How can a small helical protein hold on to a surface where greasy side chains lie among charged and polar ones? Covering nonpolar groups releases water, but any polar group covered along with them needs a new partner. Here a 63-residue minibinder faces that problem on an adenylate cyclase from Bacillales.

Target sequence: MSQELEIEFKNILTPDEFFRLLNELSLTEDSFVTQVNDYFDTESFALKERQSALRIRHKLDRYTLTLKEPHPDGILETHQSLSSYEMQQFKEQQQLPEGDVKTALLQYGVVIDQLNHLGSLTTKRAELPWRSGLLVLDENQYLTITDYELEFEAKEYHKGKQHFEELLQHFSITTRPTLTKIQRFFEAATLL

Starting binder: SPWAKVFSPENPELQRELWRAFYRFLREFRRRVPADDPDYAERFLADLRDFARRFFREHGLIR

The predicted pose of the binder on its target:
């Protein structure tokens, strides 16, 4: 099955909060895996108009094409593995191999050769179990800007929300609405 | 910040206008500045700040 449903909660972190968490959780540089996400849409923003997003993630020498779509119970993610050659063909020639993501895009009426690269995000990510879910610490880098984010991936919304609130309280993290990565990019990039 | 207004769920048309303008900005920037330019990030941030000021002014978000 190349699809999964994602339920997650997010909080932006200050640098002090991020590094304090590293110490409290006994995380080191070896706990982190670097990933690069490249995002794509059409000039008319056909995916954005459907509250959807398309990315290629490079992690541990693997490329994964992911389509994110809204779902009543969360976010539906459809995954399709790409070889390095297929990734190059998509980025440079706007060609996709057969697979579940291509099928979904065609069902939307998206013209594949109109998909363009919007930008890249580099993330150093550590993951560890917490209660019934997954605690995720991100150090994000885009251009010369770095920010930090705490995520909690849950199996069920209500219990997950409670556990996330307990996580924030346990580590004395200030609750902050997490802006989308793209909004954070614009705010950080344009302030100076 | 003016970005809060642009990304508010109450302003979907303004957000759509941002994406159209930004896409044009990206296309033109990439035509002028090659990916291997040693000053790429510095040039991009400078031009992006100018883009943001123009976008805000055109949409009445700043003077």
């Amino acid at each position: 099955m190349s699809q999964e449903l994602e339920i997650e909660f997010k909080n932006i972190l200050t640098p002090d909060e991020f590094f304090r968490l590293l110490n409290e959780l006994s995380l080191t540089e070896d706990s982190f895996v670097t990933q690069v996400n490249d995002y794509f849409d059409t000039e008319s923003f056909a995916l954005k108009e459907r509250q959807s997003a398309l990315r290629i993630r490079h992690k541990l020498d693997r490329y994964t094409l992911t389509l994110k779509e809204p779902h009543p119970d969360g976010i539906l993610e459809t995954h399709q593995s790409l070889s390095s050659y297929e990734m190059q063909q998509f980025k440079e020639q706007q060609q996709l191999p057969e697979g579940d993501v291509k099928t979904a895009l065609l069902q939307y009426g998206v013209v594949i050769d109109q998909l363009n690269h919007l930008g890249s995000l580099t993330t150093k990510r550590a993951e560890l179990p917490w209660r019934s879910g997954l605690l995720v610490l991100d150090e994000n880098q885009y251009l010369t800007i770095t920010d930090y984010e705490l995520e909690f991936e849950a199996k069920e919304y209500h219990k997950g929300k409670q556990h996330f609130e307990e996580l924030l309280q346990h580590f004395s993290i200030t609750t902050r609405p997490t802006l989308t990565k793209i909004q954070r990019f614009f705010e950080a990039a344009t302030l100076l | 910040s003016p970005w809060a207004k642009v990304f508010s769920p109450e302003n979907p048309e303004l957000q759509r206008e941002l994406w159209r303008a930004f896409y044009r900005f990206l296309r033109e920037f990439r035509r002028r500045v090659p990916a291997d330019d040693p000053d790429y990030a510095e040039r991009f941030l400078a031009d992006l700040r100018d883009f943001a000021r123009r976008f805000f002014r055109e949409h009445g978000l700043i003077r």

All structures and effects on binding described here come from computation, with no laboratory test behind them. Each round changes the parent, meaning the best binder so far, and is judged against it.

Problem 1. E28, in the binder's second helix, has no steady contact with the target. Predicted binding after E28D: up, down or flat?

Solution. Flat, so the parent stays. Aspartate makes no steady contact either. Shortening a side chain outside the interface while keeping its charge probably leaves the target facing the same surface.

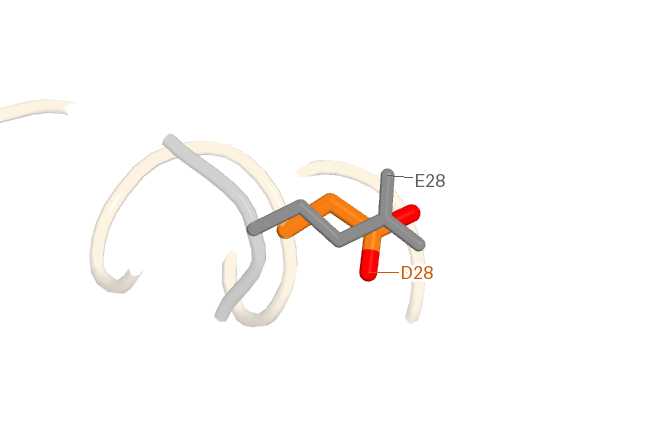
E28D, with no target residue near enough to draw; close-ups show the old side chain in gray, the new one in orange and target residues in blue. The close-ups each come from a single predicted structure, whose polar contacts are dashed; the discussion ignores those that don't recur across predictions.

Problem 2. F7, in the binder's first helix, rests against target I182, Q183 and F186. Would you expect F7Y to push affinity up or down?

Solution. Down, in the prediction, and the parent stays. Tyrosine keeps only Q183, although binder P2 and F44 gain contacts elsewhere. Its hydroxyl finds no hydrogen-bond partner on the target and may pull the ring away from the nonpolar I182 and F186.

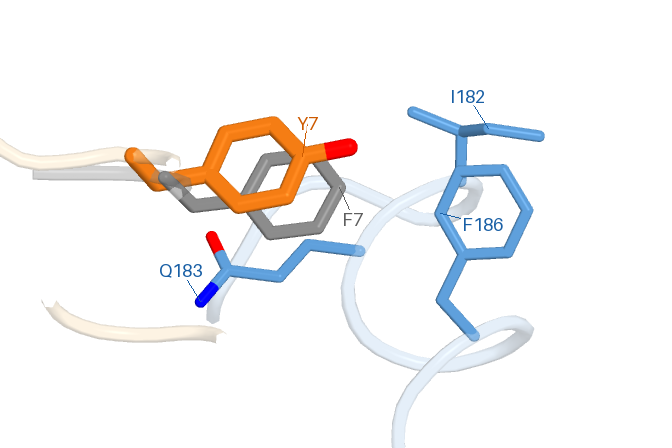
F7Y with target I182, Q183 and F186.

Problem 3. Binder Y23, in helix 2, lies against target E43 and F45 and hydrogen-bonds to N116. Binder A46, in helix 3, has no steady contact. For the Y23F/A46S variant, which way does predicted binding move?

Solution. Neither way, and neither change is kept. F23 touches target E43 and L118, giving up F45 and the hydrogen bond, while binder W19 loses target F186. S46 stays out of the interface. The hydroxyl at 23 seems dispensable, though the paired changes could mask each other.

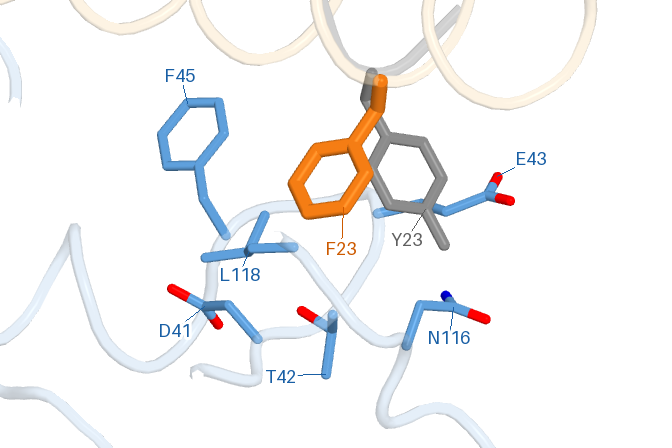
Y23F with target E43, F45, N116 and L118.

Problem 4. In binder helix 3, L45 touches target L143 and A189, and A52 touches T190. Is L45K with A52L predicted to strengthen or weaken the complex?

Solution. Weaken it, so the parent stays. No reliable binding arrangement emerges, leaving no new contacts to read. Lysine may put a charge in a greasy spot, or leucine may crowd T190, but this round cannot separate the two.

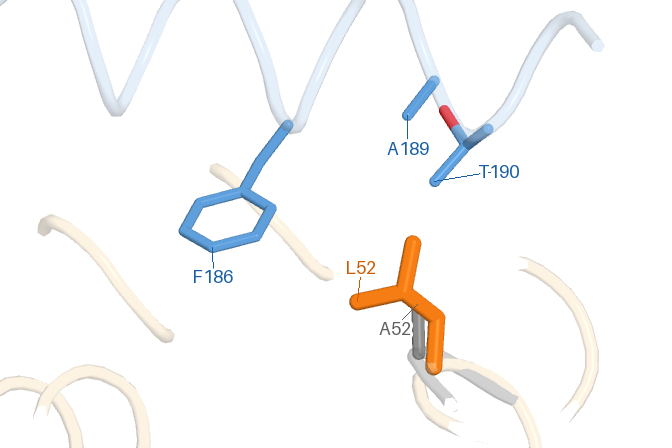
A52L with target F186, A189 and T190.

Problem 5. Binder F7 still sits on target I182, Q183 and F186. Predicted binding after F7W: up, down or flat?

Solution. Up, and W7 enters the parent. Tryptophan lets go of I182, keeps Q183 and F186, reaches L179 and hydrogen-bonds to E187. Binder F44 and L45 also gain target F185. Unlike tyrosine, the indole appears to offer both a broad nonpolar face and a donor placed where the target can accept it.

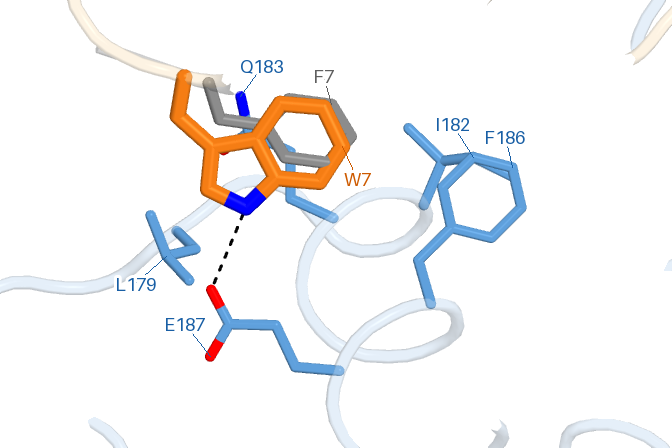
F7W with target L179, I182, Q183, F186 and E187.

Problem 6. F56, in binder helix 3, leans on L192, the target's last residue. Do you think F56I sends predicted affinity up or down?

Solution. Far down, and F56 stays. Isoleucine touches T190 in place of L192. Some contacts appear elsewhere, but binder R16, R30 and F44 lose theirs with target E49, L118 and L143, respectively. The shorter, branched side chain may fail to reach L192 and let the whole binder shift.

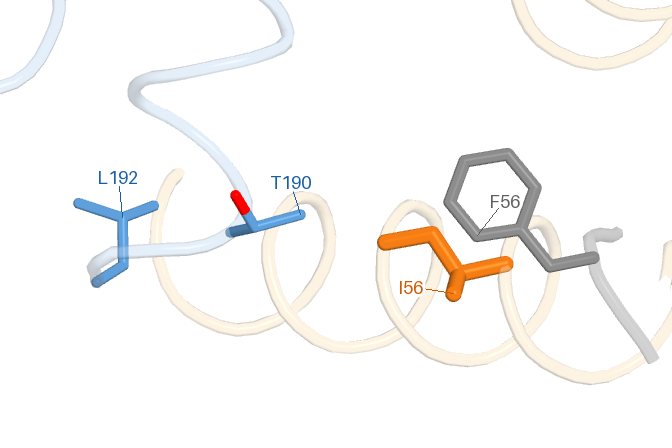
F56I with target T190 and L192.

Problem 7. Binder A41, in helix 3, touches L143 in a target loop. Give the expected direction of any shift in binding for A41H.

Solution. Downward: predicted binding deteriorates, and the parent stays. Histidine still touches L143, so the contacts do not explain the loss. A bulkier, more polar ring may simply suit this leucine less well than a methyl group does.

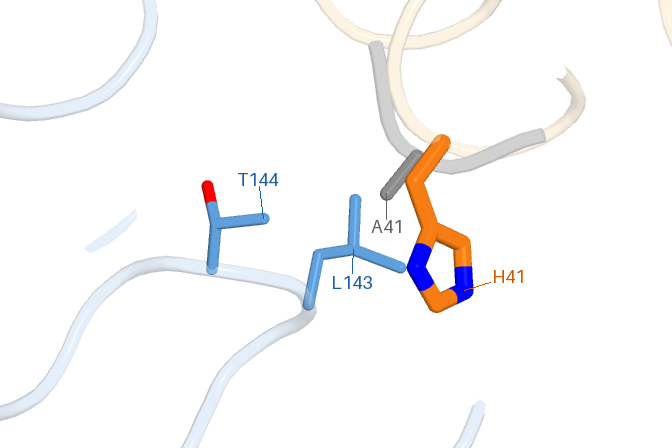
A41H with target L143 and T144.

Problem 8. Binder R30, in helix 2, hydrogen-bonds to the backbone of target H117 and L118. Binder L48, in helix 3, meets target F185, F186 and T190. Does R30E with L48I strengthen or weaken the modelled complex?

Solution. It weakens the modelled complex, and both are dropped. E30 has no steady contact, I48 loses T190, and binder L45 loses F185. Glutamate cannot donate hydrogen bonds to backbone carbonyls as arginine can, and isoleucine is less favorable in a helix. Either change could be responsible.

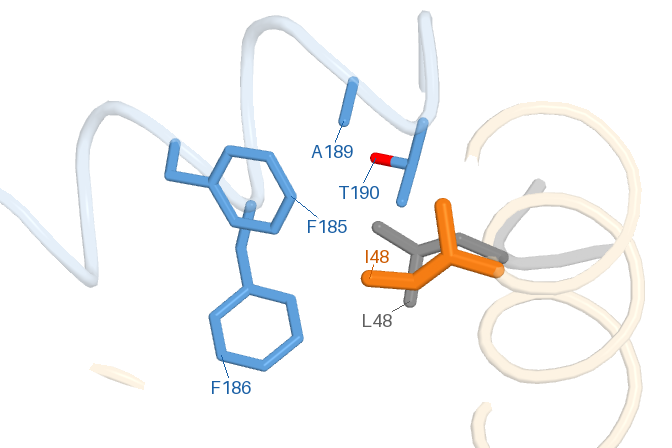
L48I with target F185, F186, A189 and T190.

Problem 9. In the current parent, Y23 touches target E43, F45 and L118 and hydrogen-bonds to N116. Predicted binding after Y23R: up, down or flat?

Solution. Sharply down, so Y23 stays. Arginine keeps E43 and F45 but forms no salt bridge and loses L118 and N116. Binder R16 also loses its salt bridge to target E49, and binder F56 leaves L192. Since phenylalanine is tolerated in round 3, the aromatic ring is probably what matters.

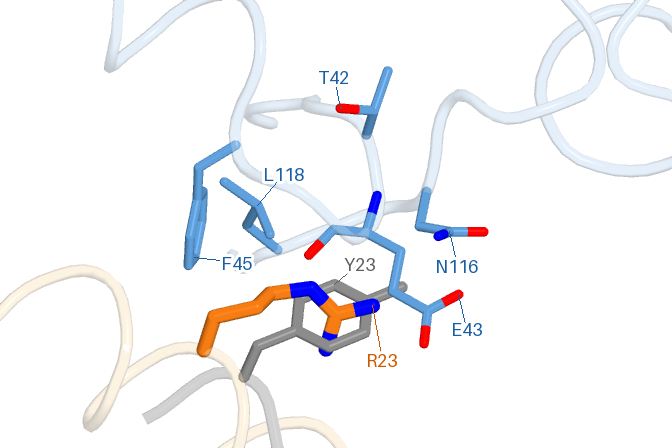
Y23R with target E43, F45, N116 and L118.

Problem 10. Binder L26, in helix 2, rests on L118 in a target strand. In your view, does L26K raise or lower predicted affinity?

Solution. It lowers predicted affinity, and L26 stays. Lysine hydrogen-bonds to the L118 backbone, but the leucine-to-leucine contact goes, as do binder R30's bonds to the H117 and L118 backbone. The new bond likely comes at the expense of a neighbor already serving that strand.

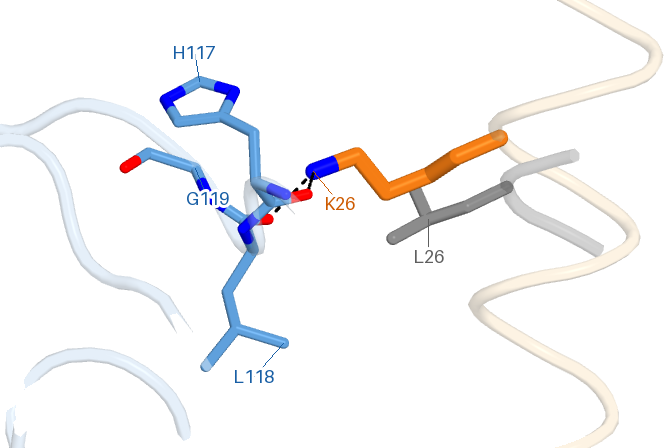
L26K with target H117, L118 and G119.

Problem 11. Binder L18, in helix 2, only grazes target F186. For L18W, in which direction, if any, does predicted binding move?

Solution. Upward, and W18 joins the parent. Tryptophan settles against F186. At the binder's N-terminus, S1 gains a hydrogen bond to the target L192 backbone and P2 touches the same residue. The larger ring plausibly fills space that leucine leaves open.

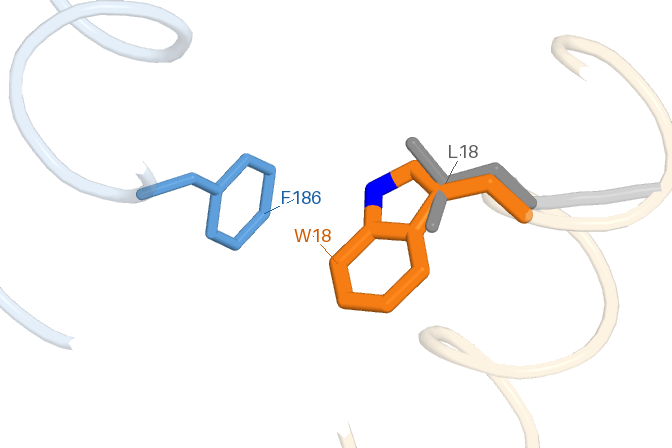
L18W with target F186.

Problem 12. Binder W19, in helix 2, spans target F45, K48, I182 and F186. Is W19I expected to strengthen or weaken the complex?

Solution. The prediction is a weaker complex, so W19 stays. Isoleucine holds F45 and K48 but loses I182 and F186, and binder S1 loses its bond to L192. It is probably too small to bridge two target helices as the indole does.

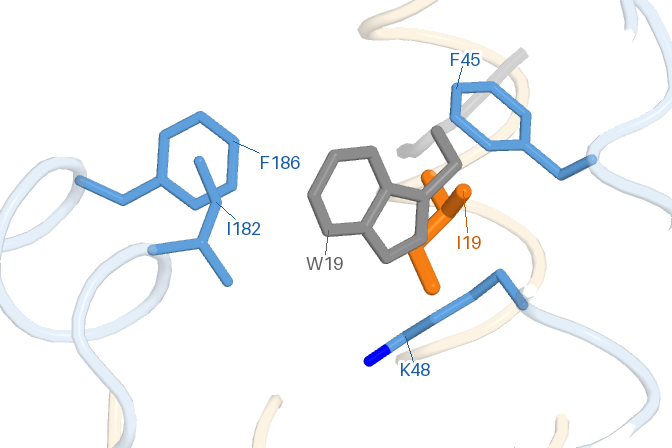
W19I with target F45, K48, I182 and F186.

Problem 13. Binder W18 lies against target F186. Predicted binding after W18Y: up, down or flat?

Solution. Far down, and W18 stays. The binder has no dependable placement, so contacts cannot explain the drop. Size alone seems insufficient, since the smaller leucine allows a defined complex. The hydroxyl may be poorly accommodated here.

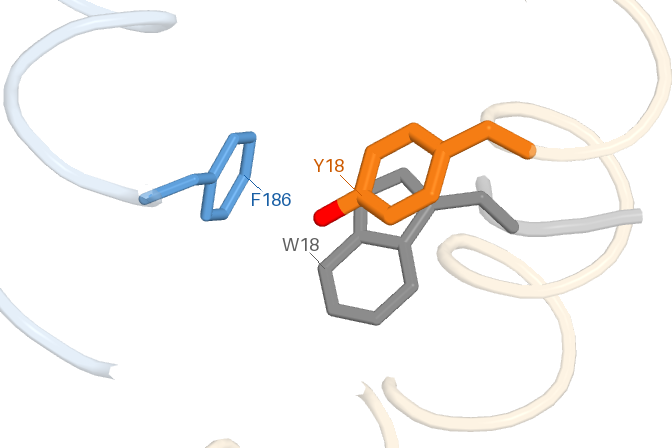
W18Y with target F186.

Problem 14. S1, at the binder's N-terminus, hydrogen-bonds to the backbone of target L192. Would you expect S1F to move affinity up or down?

Solution. Down, by prediction, and S1 stays. Phenylalanine touches T190 and the hydrogen bond disappears. Binder P2, R49 and A52 lose contact with target L192, L191 and T190, respectively. The ring may displace residues that already cover the target's tail.

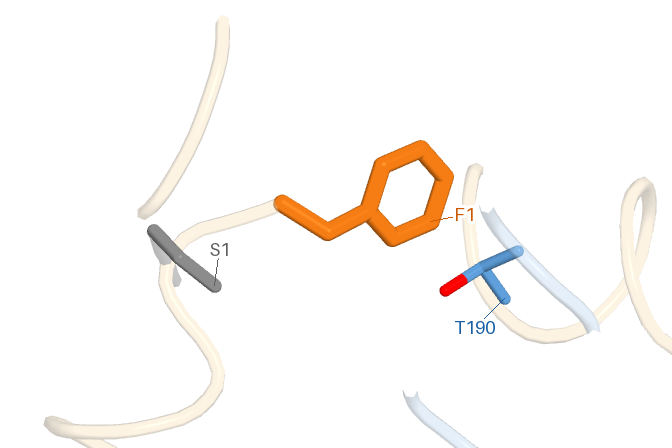
S1F with target T190, the old binder laid onto the new pose.

Problem 15. In binder helix 2, Q15 has no steady contact and R27 forms a salt bridge with target E43. Which way does predicted binding go for Q15N/R27K?

Solution. Upward, and both changes are carried forward. N15 hydrogen-bonds to target K48, while K27 only brushes E43 and binder R49 loses target L191. The new hydrogen bond may outweigh the lost salt bridge, but neither change is tested alone.

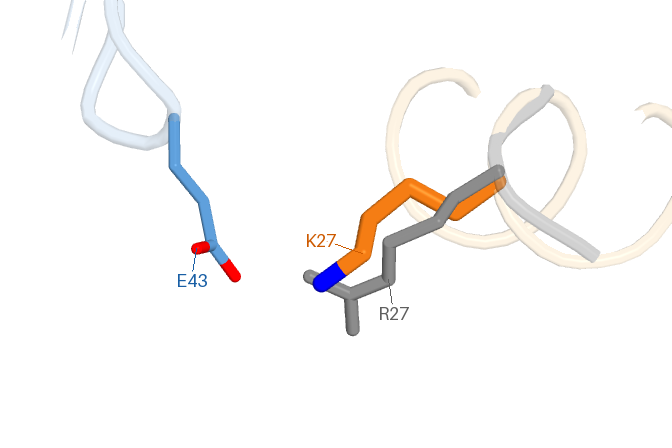
R27K with target E43.

The best design overall carries F7W, Q15N, L18W and R27K. Its predicted binding is far better than the starting binder's, and its interface is modelled with confidence.

Final binder: SPWAKVWSPENPELNREWWRAFYRFLKEFRRRVPADDPDYAERFLADLRDFARRFFREHGLIR

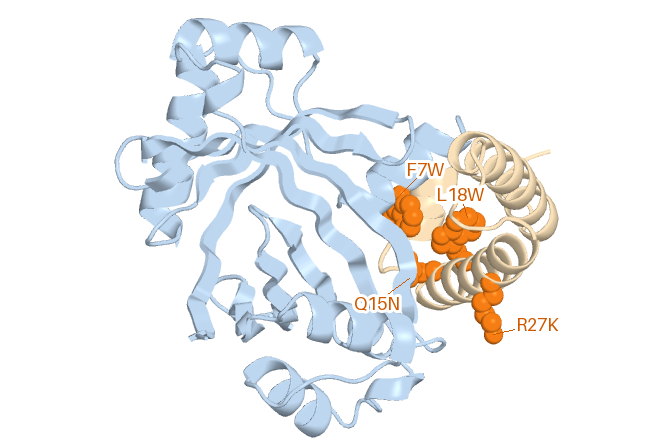
The final complex, with the target in pale blue, the binder in pale orange and side chains that differ from the start as orange spheres.

What does this target want? The predictions favor broad nonpolar coverage around target F186, which binder W3, W7, W18, W19, F22 and L48 surround. Tryptophan is the best residue tried at 7, 18 and 19. Farther out, they favor an aromatic ring at binder 23, leucine at 26 against target L118, alanine at 41 against L143, and phenylalanine at 56 against L192. Binder L45 and A52 are worth keeping, though they are only changed together.

Around this core, the favored design has hydrogen-bond donors with nearby partners: W7 for target E187, and R30 for the H117 and L118 backbone. Binder N15 also pairs with target K48, while the salt bridge from binder 27 appears expendable. The predictions argue against tyrosine at binder 7 or 18, a positive charge at 23 or 26, isoleucine in place of the rings at 19 or 56, and bulky rings at 1 or 41.